Engineer: The target is a response regulator receiver domain-containing protein from Hymenobacter: MLKERHKIFVVDDDPFCLKLMENALRINGFEDVHSFESGATCLNALIEEPDIIFLDQVMDSVSGTDTLKAIKRFNPDIYVVFVSGQQQVEVAVESLKYGAFDYIVKDEQLTSKIGAVLAKILVVRTMLARQKPPRSSRLLSFFNLLSFTFTFLGGLSLFSH

The starting antibody Fv, numbered sequentially along each chain, is: VH: EVQLLESGGGLVQPGGSLRLSCAASGFTFSDYTMNWVRQAPGKGLEWVSSIYWDDDDTYYADSLKGRFTISRDNSKNTLYLQMNSLRAEDTAVYYCARDDLARLDIWGQGTLVTVSS VL: QSVLTQPPSASGTPGQRVTISCTGTSSDIGNMNHLSWYQQLPGTAPKLLIYGANKRHSGVPNRFSGSKSGTSASLAISGLRSEDFADYYCGTTNLITGKGVFGGGTRLEIK

Predicted structure:
């Protein structure tokens, strides 16, 4: 119910990886998920105001880093999580300086790692809602998120270990 | 109330320099990308420059050829445009505008720059 | 380099409907998702009317509407009023390059 209020974009030029991410998000209870095969198509869809973007580090036409920069320029409140292969960890860590919230390495534990990073995002959003009023377009999202994070954090404490 | 107020316009000779200021109030200035847009007399709008909340992220129209520098001072809630090597074609009203989600939702009233001998 | 083309003028009578076009090149087709429309009354600064090609900015009357198809966008004004006779600009930003562009503007005149 409350998880379906979060709009999530997934960006990866490999359709198999998109399916893996969609399934992992569904298992974690997020169903408003939109998939894109390129940075450019993601950027063209930002008018839909996603809350969270899972972004592949390496893509052929517009790099994950360039896509991240454009996303943050558009709306710095969007949480961007890099999703990288094990061979790209150094690049993923370097990209955190451009405003990515976190990164995930693609491995067998993808679903639990997605759950953990989503729990962190929900806590941070709850804390920010208490400190200052959000912009009017985001007000309902913050109130719904606050109600959800009390329930979600109670269920996700096992994932923080 | 959200407001933008430009200042620093005036008459300047060709080859001269001028610095425009835009004072912001009523919102958290450091959270927003800011833009300069100009309008020559009787002409349309022309985007000039933008600066992100990160001072290192600046963008310019190709027509400026490196003559203008956008900057901001978040501690003073002020946007700047340093204009050098001014030409007659730079004569325009200069507006500052707030960029919210790739749309210019708040505009100042503009300041006139006249480049003439 | 992106170019947005508008007719230089349009005319209408109070109470009628008018449309104003804005056409990009094929390279602008994705940028039309982020197209905005601005109104500039004589002697004043522009103000935002429409964003996202078809979404109305807060406080804008519902007689203003926007649409897009392919590389073209339209601003429609129904029930024309005397205060609607102004200049209208479309504009967009390339999110990759960070560069903005405006159409040349359309002057809406009373007929």
């Amino acid at each position: 119910m409350l998880k379906e209020r979060h709009k999530i974009f997934v960006v990866d030029d490999d359709p198999f990886c998109l399916k893996l991410m969609e399934n992992a998000l569904r298992i974690n209870g997020f169903e408003d998920v939109h998939s894109f095969e390129s940075g450019a198509t993601c950027l063209n869809a930002l008018i839909e105001e996603p809350d969270i973007i899972f972004l592949d580090q390496v893509m052929d036409s517009v790099s994950g880093t360039d896509t991240l920069k454009a996303i943050k320029r558009f709306n710095p409140d969007i949480y961007v999580v890099f999703v990288s292969g094990q061979q790209q960890v150094e690049v993923a860590v370097e990209s955190l300086k451009y405003g990515a919230f976190d990164y995930i390495v693609k491995d067998e534990q993808l679903t639990s790692k997605i759950g953990a990073v989503l729990a962190k995002i929900l806590v941070v959003r709850t804390m920010l809602a208490r400190q200052k009023p959000p912009r009017s377009s985001r007000l309902l999202s913050f109130f719904n998120l606050l109600s959800f994070t009390f329930t979600f954090l109670g269920g996700l404490s096992l994932f923080s270990h | 109330e959200v407001q933008l107020l430009e200042s620093g316009g005036g008459l300047v000779q060709p080859g001269g320099s001028l610095r425009l200021s835009c004072a912001a109030s009523g919102f958290t200035f450091s959270d927003y990308t800011m833009n300069w847009v100009r309008q020559a007399p009787g002409k349309g709008l022309e985007w000039v420059s933008s600066i992100y909340w990160d001072d290192d992220d600046t963008y310019y129209a190709d027509s400026l050829k490196g003559r203008f520098t956008i900057s901001r001072d978040n501690s003073k809630n002020t946007l700047y445009l340093q204009m050098n090597s001014l030409r007659a074609e730079d004569t325009a009203v200069y507006y500052c505008a707030r960029d919210d989600l790739a749309r210019l939702d708040i505009w100042g009233q503009g300041t006139l720059v006249t480049v003439s001998s | 380099q992106s170019v947005l083309t508008q007719p230089p003028s349009a005319s209408g009578t109070p109470g009628q409907r008018v449309t104003i076009s804005c056409t990009g090149t094929s390279s602008d087709i994705g940028n039309m998702n982020h197209l905005s429309w601005y109104q500039q009354l004589p002697g004043t600064a522009p103000k935002l009317l429409i964003y996202g090609a078809n979404k109305r900015h807060s406080g804008v009357p519902n007689r203003f509407s926007g649409s897009k198809s392919g590389t073209s966008a339209s601003l429609a004004i129904s029930g024309l009023r005397s205060e609607d006779f102004a200049d209208y600009y479309c504009g967009t930003t390339n999110l990759i390059t960070g560069k903005g562009v405006f159409g040349g503007g359309t002057r809406l005149e009373i007929k």

Analyst: All structures and binding effects here are computed predictions that experiments would have to confirm.

Engineer: The first mutant has heavy-chain Y to L at position 52 and light-chain I to R at position 96. The originals touch target R73 and L43, respectively. What happens?

Analyst: A large predicted loss, so the starting design remains the current lead. No reliable pose emerges. Losing the ring beside R73 or putting charge beside hydrophobic L43 could be responsible.

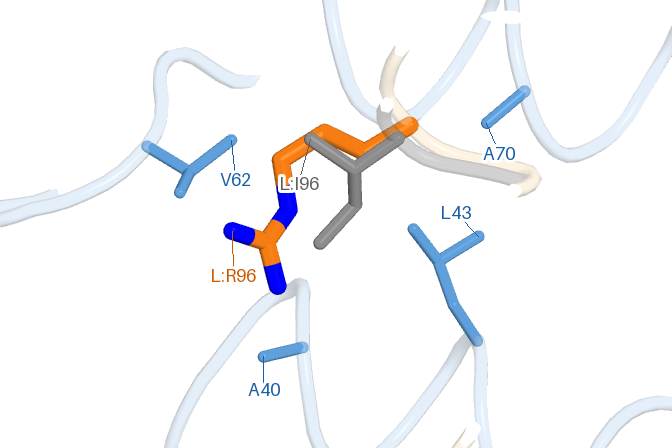
Light-chain I to R at position 96, old side chain gray and new orange, with target L43, V62 and A70 in blue. Dashes in these pictures mark polar contacts in a single prediction; some don't hold up in repeat predictions, and the text doesn't count them.

Engineer: And light-chain L to V at position 95, which touches target L43 and F74?

Analyst: It comes out level and is dropped. Valine reaches only L43, while a new hydrogen bond from heavy-chain D31 to target S137's backbone may compensate.

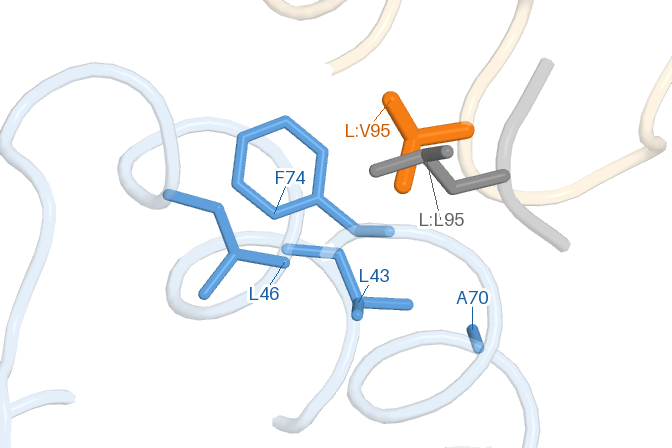
Light-chain L to V at position 95, with target L43 and F74.

Engineer: Light-chain G to R at position 30, where glycine grazes target N44?

Analyst: Essentially no predicted change, so glycine stays. Arginine finds no lasting partner.

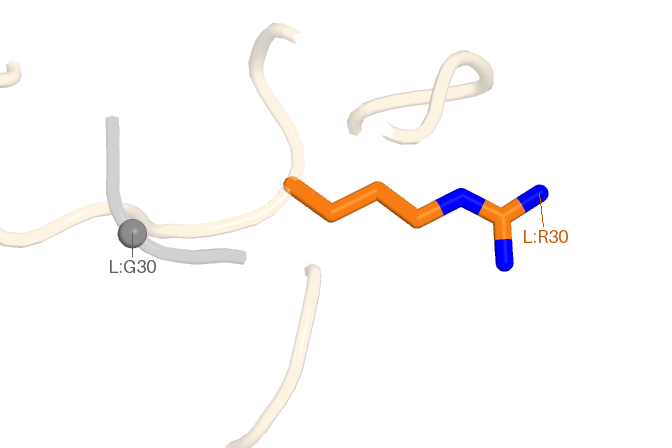
Light-chain G to R at position 30, with the old binder overlaid on the new pose.

Engineer: What about light-chain K to R at position 55 with I to L at position 96? They rest against target I47 and L43, respectively.

Analyst: A predicted gain, making this the current lead. R55 still touches target I47, hydrogen-bonds to its backbone and forms salt bridges with E48 and E49. L96 touches target L43 and V62, and its backbone hydrogen-bonds to R73, though light-chain H34 leaves target N44. Arginine's broad charged group plausibly suits the acidic patch, but either mutation could contribute.

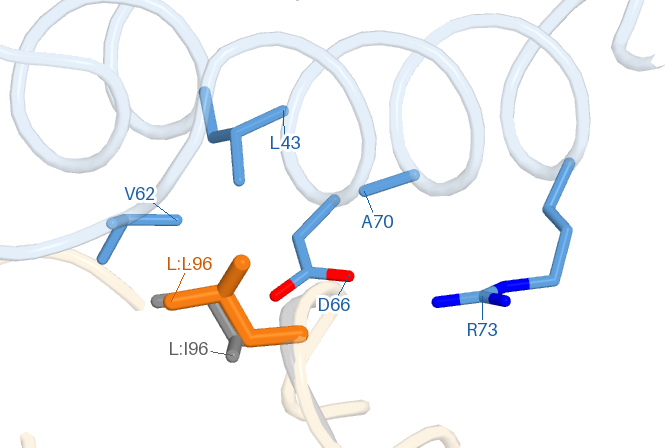
Light-chain I to L at position 96, with target L43, V62 and R73.

Engineer: Heavy-chain W to P at position 53? Tryptophan now skims target K72, R73 and R138.

Analyst: About equal by the score, and not kept. Proline brushes target P76, and light-chain L95 loses target L43. The large ring apparently adds little here.

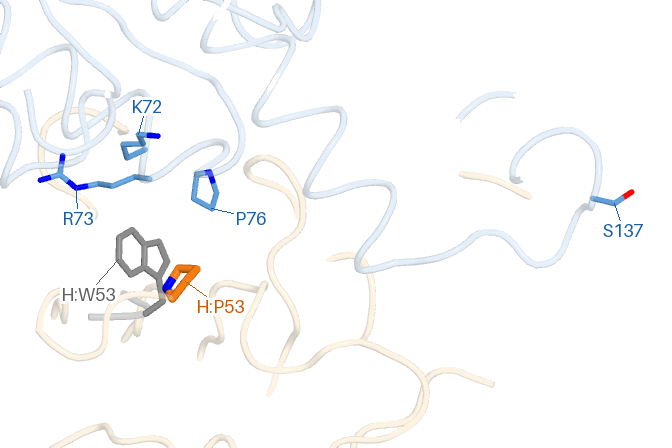
Heavy-chain W to P at position 53, with target K72, R73 and P76.

Engineer: Light-chain G to D at position 52, which just reaches target I47?

Analyst: Much less likely to bind, by the model, so it is discarded. There is no dependable pose; a carboxylate may be poorly tolerated against hydrophobic I47.

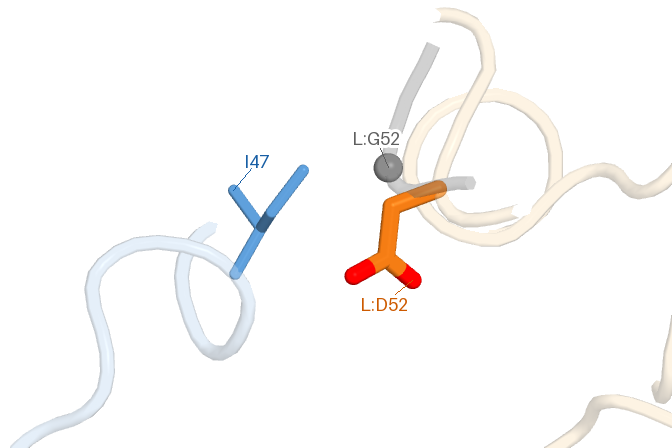
Light-chain G to D at position 52, with target I47.

Engineer: And light-chain G to A at position 52, beside that same isoleucine?

Analyst: It comes out behind in the prediction, so glycine stays. Alanine sits against target I47, but light-chain N33 loses its packing with target N44. Even a methyl group may crowd this spot.

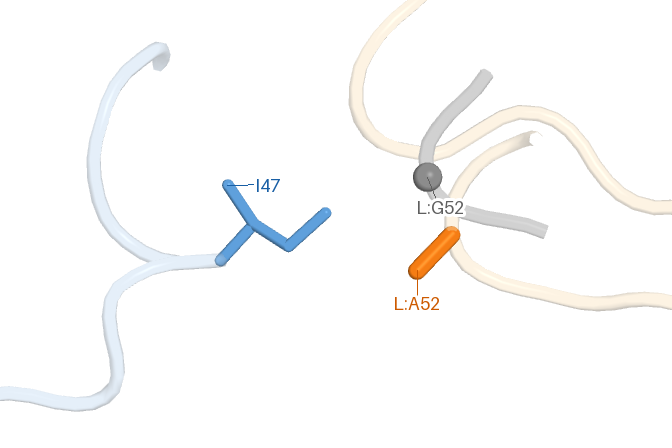
Light-chain G to A at position 52, with target I47.

Engineer: Heavy-chain W to Q at position 53, plus light-chain Y to L at position 51? Tryptophan grazes target K72, R73 and R138, and tyrosine grazes I47.

Analyst: A predicted tie, leaving the current lead in place. Glutamine brushes target P76, leucine has no stable contact, and light-chain R55 stops packing against target I47. Neither ring seems essential.

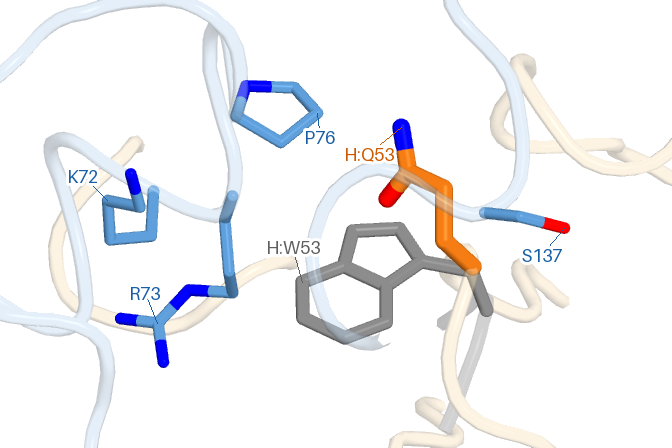
Heavy-chain W to Q at position 53, with target K72, R73 and P76.

Engineer: Light-chain R to S at position 55, where arginine engages target I47, E48 and E49?

Analyst: Inferior by the score, so arginine stays. Serine holds none of those contacts, and light-chain L95 loses target L43. Reach and positive charge probably matter here.

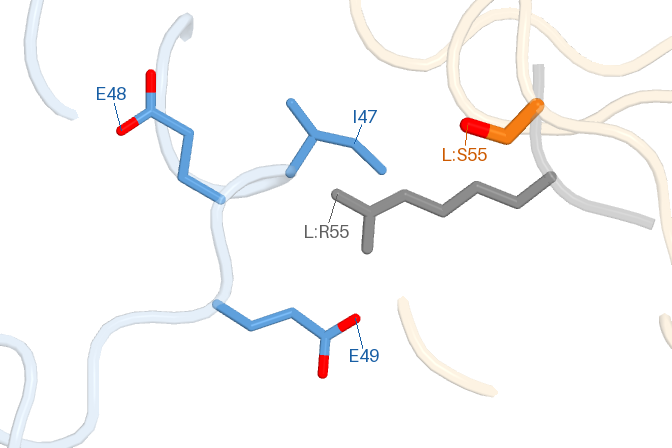
Light-chain R to S at position 55, with target I47, E48 and E49.

Engineer: Light-chain G to Y at position 30, at the edge of target N44?

Analyst: About as likely to bind, by the model, and not adopted. Tyrosine lies against N44, but an added contact need not bring a benefit.

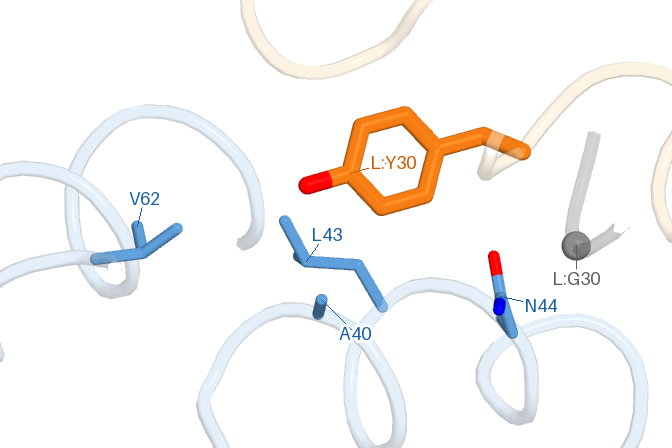
Light-chain G to Y at position 30, with target L43 and N44.

Engineer: Heavy-chain Y to F at position 52, with light-chain G to L at position 52? The first rests on target R73, and the second skims I47.

Analyst: It comes out far behind in the prediction and is dropped. The pose shifts, with phenylalanine on target K72 and R73 and leucine on F74. Heavy-chain D31 gains a hydrogen bond to target R135, but heavy-chain L101 and light-chain N33 and H34 lose interactions. Crowding by leucine would fit the earlier glycine replacements, though these mutations aren't separated.

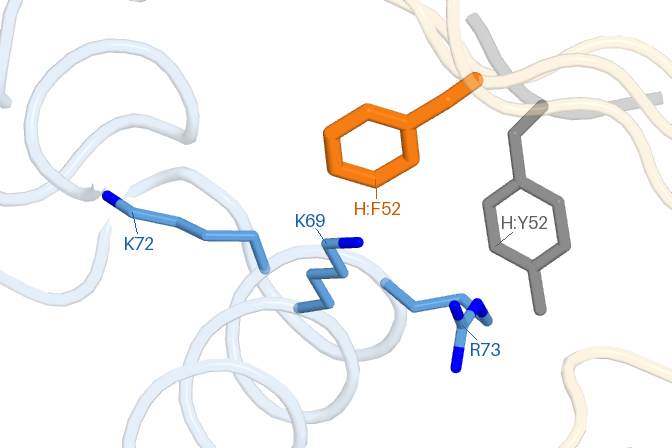
Heavy-chain Y to F at position 52, with target K72 and R73.

Engineer: Heavy-chain D to S at position 54, which has no persistent target contact?

Analyst: Superior by the score, it becomes the current lead. Serine has no persistent contact either, and light-chain L95 loses target L43, so the contacts don't explain the gain.

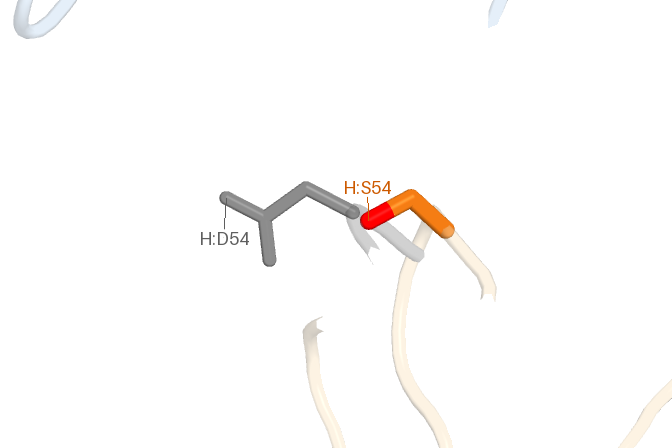
Heavy-chain D to S at position 54.

Engineer: Heavy-chain Y to S at position 59 and L to V at position 101? Tyrosine packs against and hydrogen-bonds to target R73; leucine touches E49, F74 and N75.

Analyst: The prediction hardly moves, and neither is kept. Serine loses R73, while valine retains F74 and N75. Salt bridges gained from heavy-chain D57 to target R73 and light-chain R55 to target E49 may compensate.

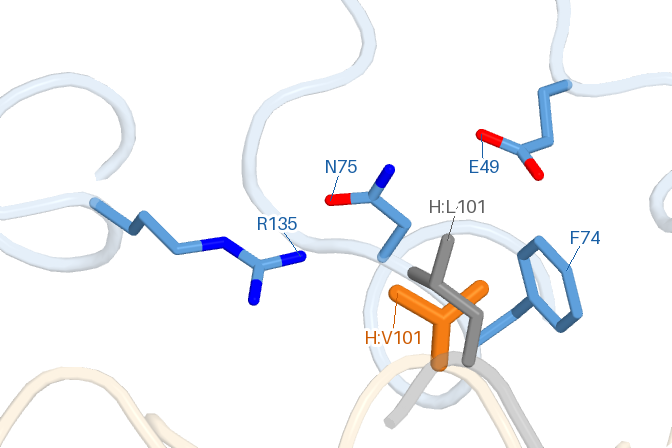
Heavy-chain L to V at position 101, with target E49, F74 and N75.

Engineer: Heavy-chain D to G at position 31, with light-chain N to P at position 31? Aspartate touches target R135 and hydrogen-bonds to its backbone; asparagine touches N44.

Analyst: Roughly even by the score, so the current lead stands. Glycine bonds to R135 backbone to backbone, while proline only grazes N44. New contacts from heavy-chain Y32 and D57 may offset light-chain N33's lost hydrogen bond to target N44.

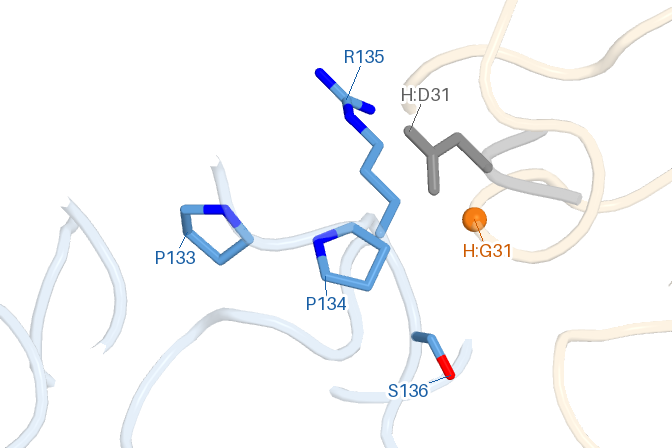
Heavy-chain D to G at position 31, with target P134 and R135.

Engineer: Heavy-chain W to P at position 53, with light-chain H to W at position 34? W53 now hydrogen-bonds to target K72's backbone and touches P76. H34 hydrogen-bonds to target L43's backbone and touches L46, I47 and F74.

Analyst: A predicted loss, so both are dropped. Proline brushes P76 and the new tryptophan touches only L43, although heavy-chain Y32 gains target R135. Proline was tolerated earlier, which suggests histidine matters, but W53 had less to lose then.

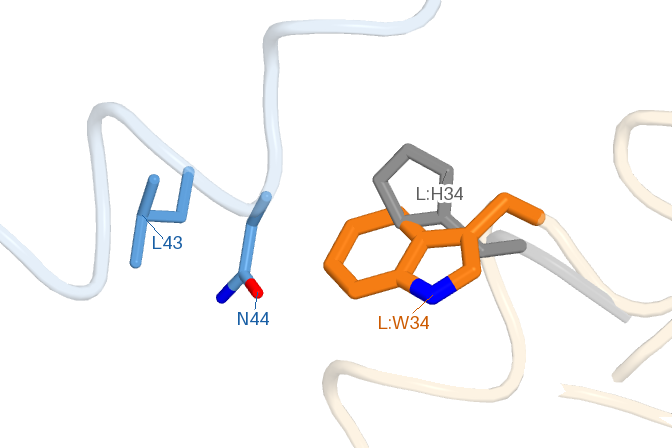
Light-chain H to W at position 34, with target L43 and N44 and the old binder overlaid on the new pose.

Engineer: Heavy-chain Y to E at position 52, with light-chain N to S at position 31? The originals lie against target R73 and N44, respectively.

Analyst: Less likely to bind, by the model, and not kept. Glutamate touches R73 and forms a salt bridge with it, but serine only skims N44, and light-chain L96 loses its backbone bond to target R73. The charge pair may not repay those losses.

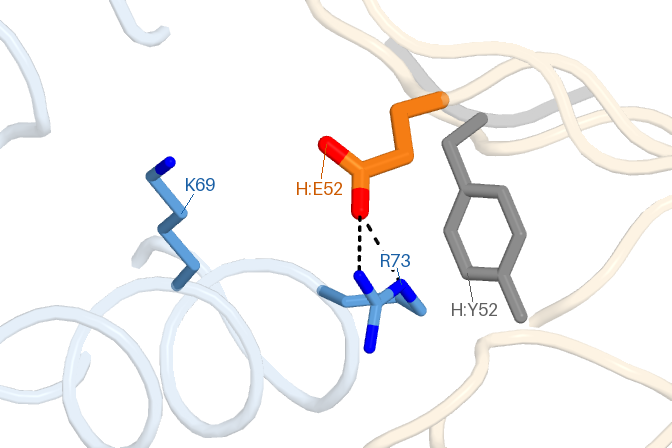
Heavy-chain Y to E at position 52, with target K69 and R73.

Engineer: Heavy-chain L to K at position 101, where leucine touches target E49, F74 and N75?

Analyst: It comes out ahead in the prediction and becomes the current lead. Lysine keeps F74 and N75 and adds a salt bridge to E49, while light-chain L95 regains target L43. Its hydrocarbon stem probably stands in for leucine while its tip meets the acid.

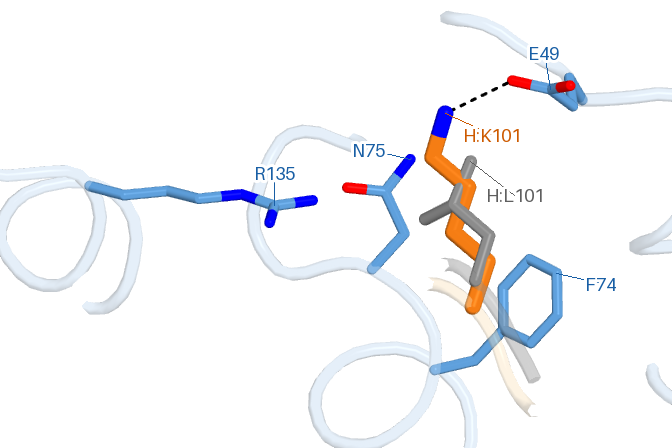
Heavy-chain L to K at position 101, with target E49, F74 and N75.

Engineer: Which design is best overall?

Analyst: The one carrying light-chain R55 and L96 with heavy-chain S54 and K101, a large predicted gain over the start: VH: EVQLLESGGGLVQPGGSLRLSCAASGFTFSDYTMNWVRQAPGKGLEWVSSIYWSDDDTYYADSLKGRFTISRDNSKNTLYLQMNSLRAEDTAVYYCARDDKARLDIWGQGTLVTVSS VL: QSVLTQPPSASGTPGQRVTISCTGTSSDIGNMNHLSWYQQLPGTAPKLLIYGANRRHSGVPNRFSGSKSGTSASLAISGLRSEDFADYYCGTTNLLTGKGVFGGGTRLEIK

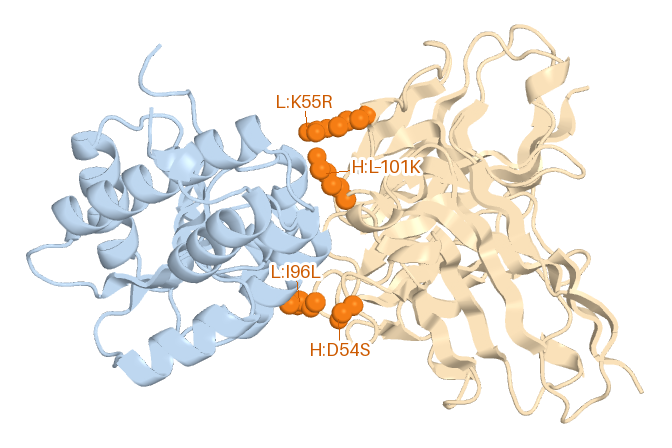
The final complex, target pale blue and binder pale orange, with changed side chains as orange spheres.

Engineer: What does this target want from a binder?

Analyst: The predictions favor long, positive side chains at light-chain 55 and heavy-chain 101, reaching target E48 and E49 while packing against I47 and F74. They favor hydrophobic residues at light-chain 95 and 96 around target L43, and probably light-chain H34 and N33 for hydrogen bonds to the target backbone. Heavy-chain Y52 rests on target R73, and heavy-chain D100 pairs with target R135. Serine is preferred to aspartate at heavy-chain 54, for unclear reasons.

They disfavor enlarging light-chain G52 or shortening light-chain R55 to serine. Replacing heavy-chain Y52 or light-chain H34, or putting charge at light-chain 96, also looks risky, though that evidence comes only from paired mutations.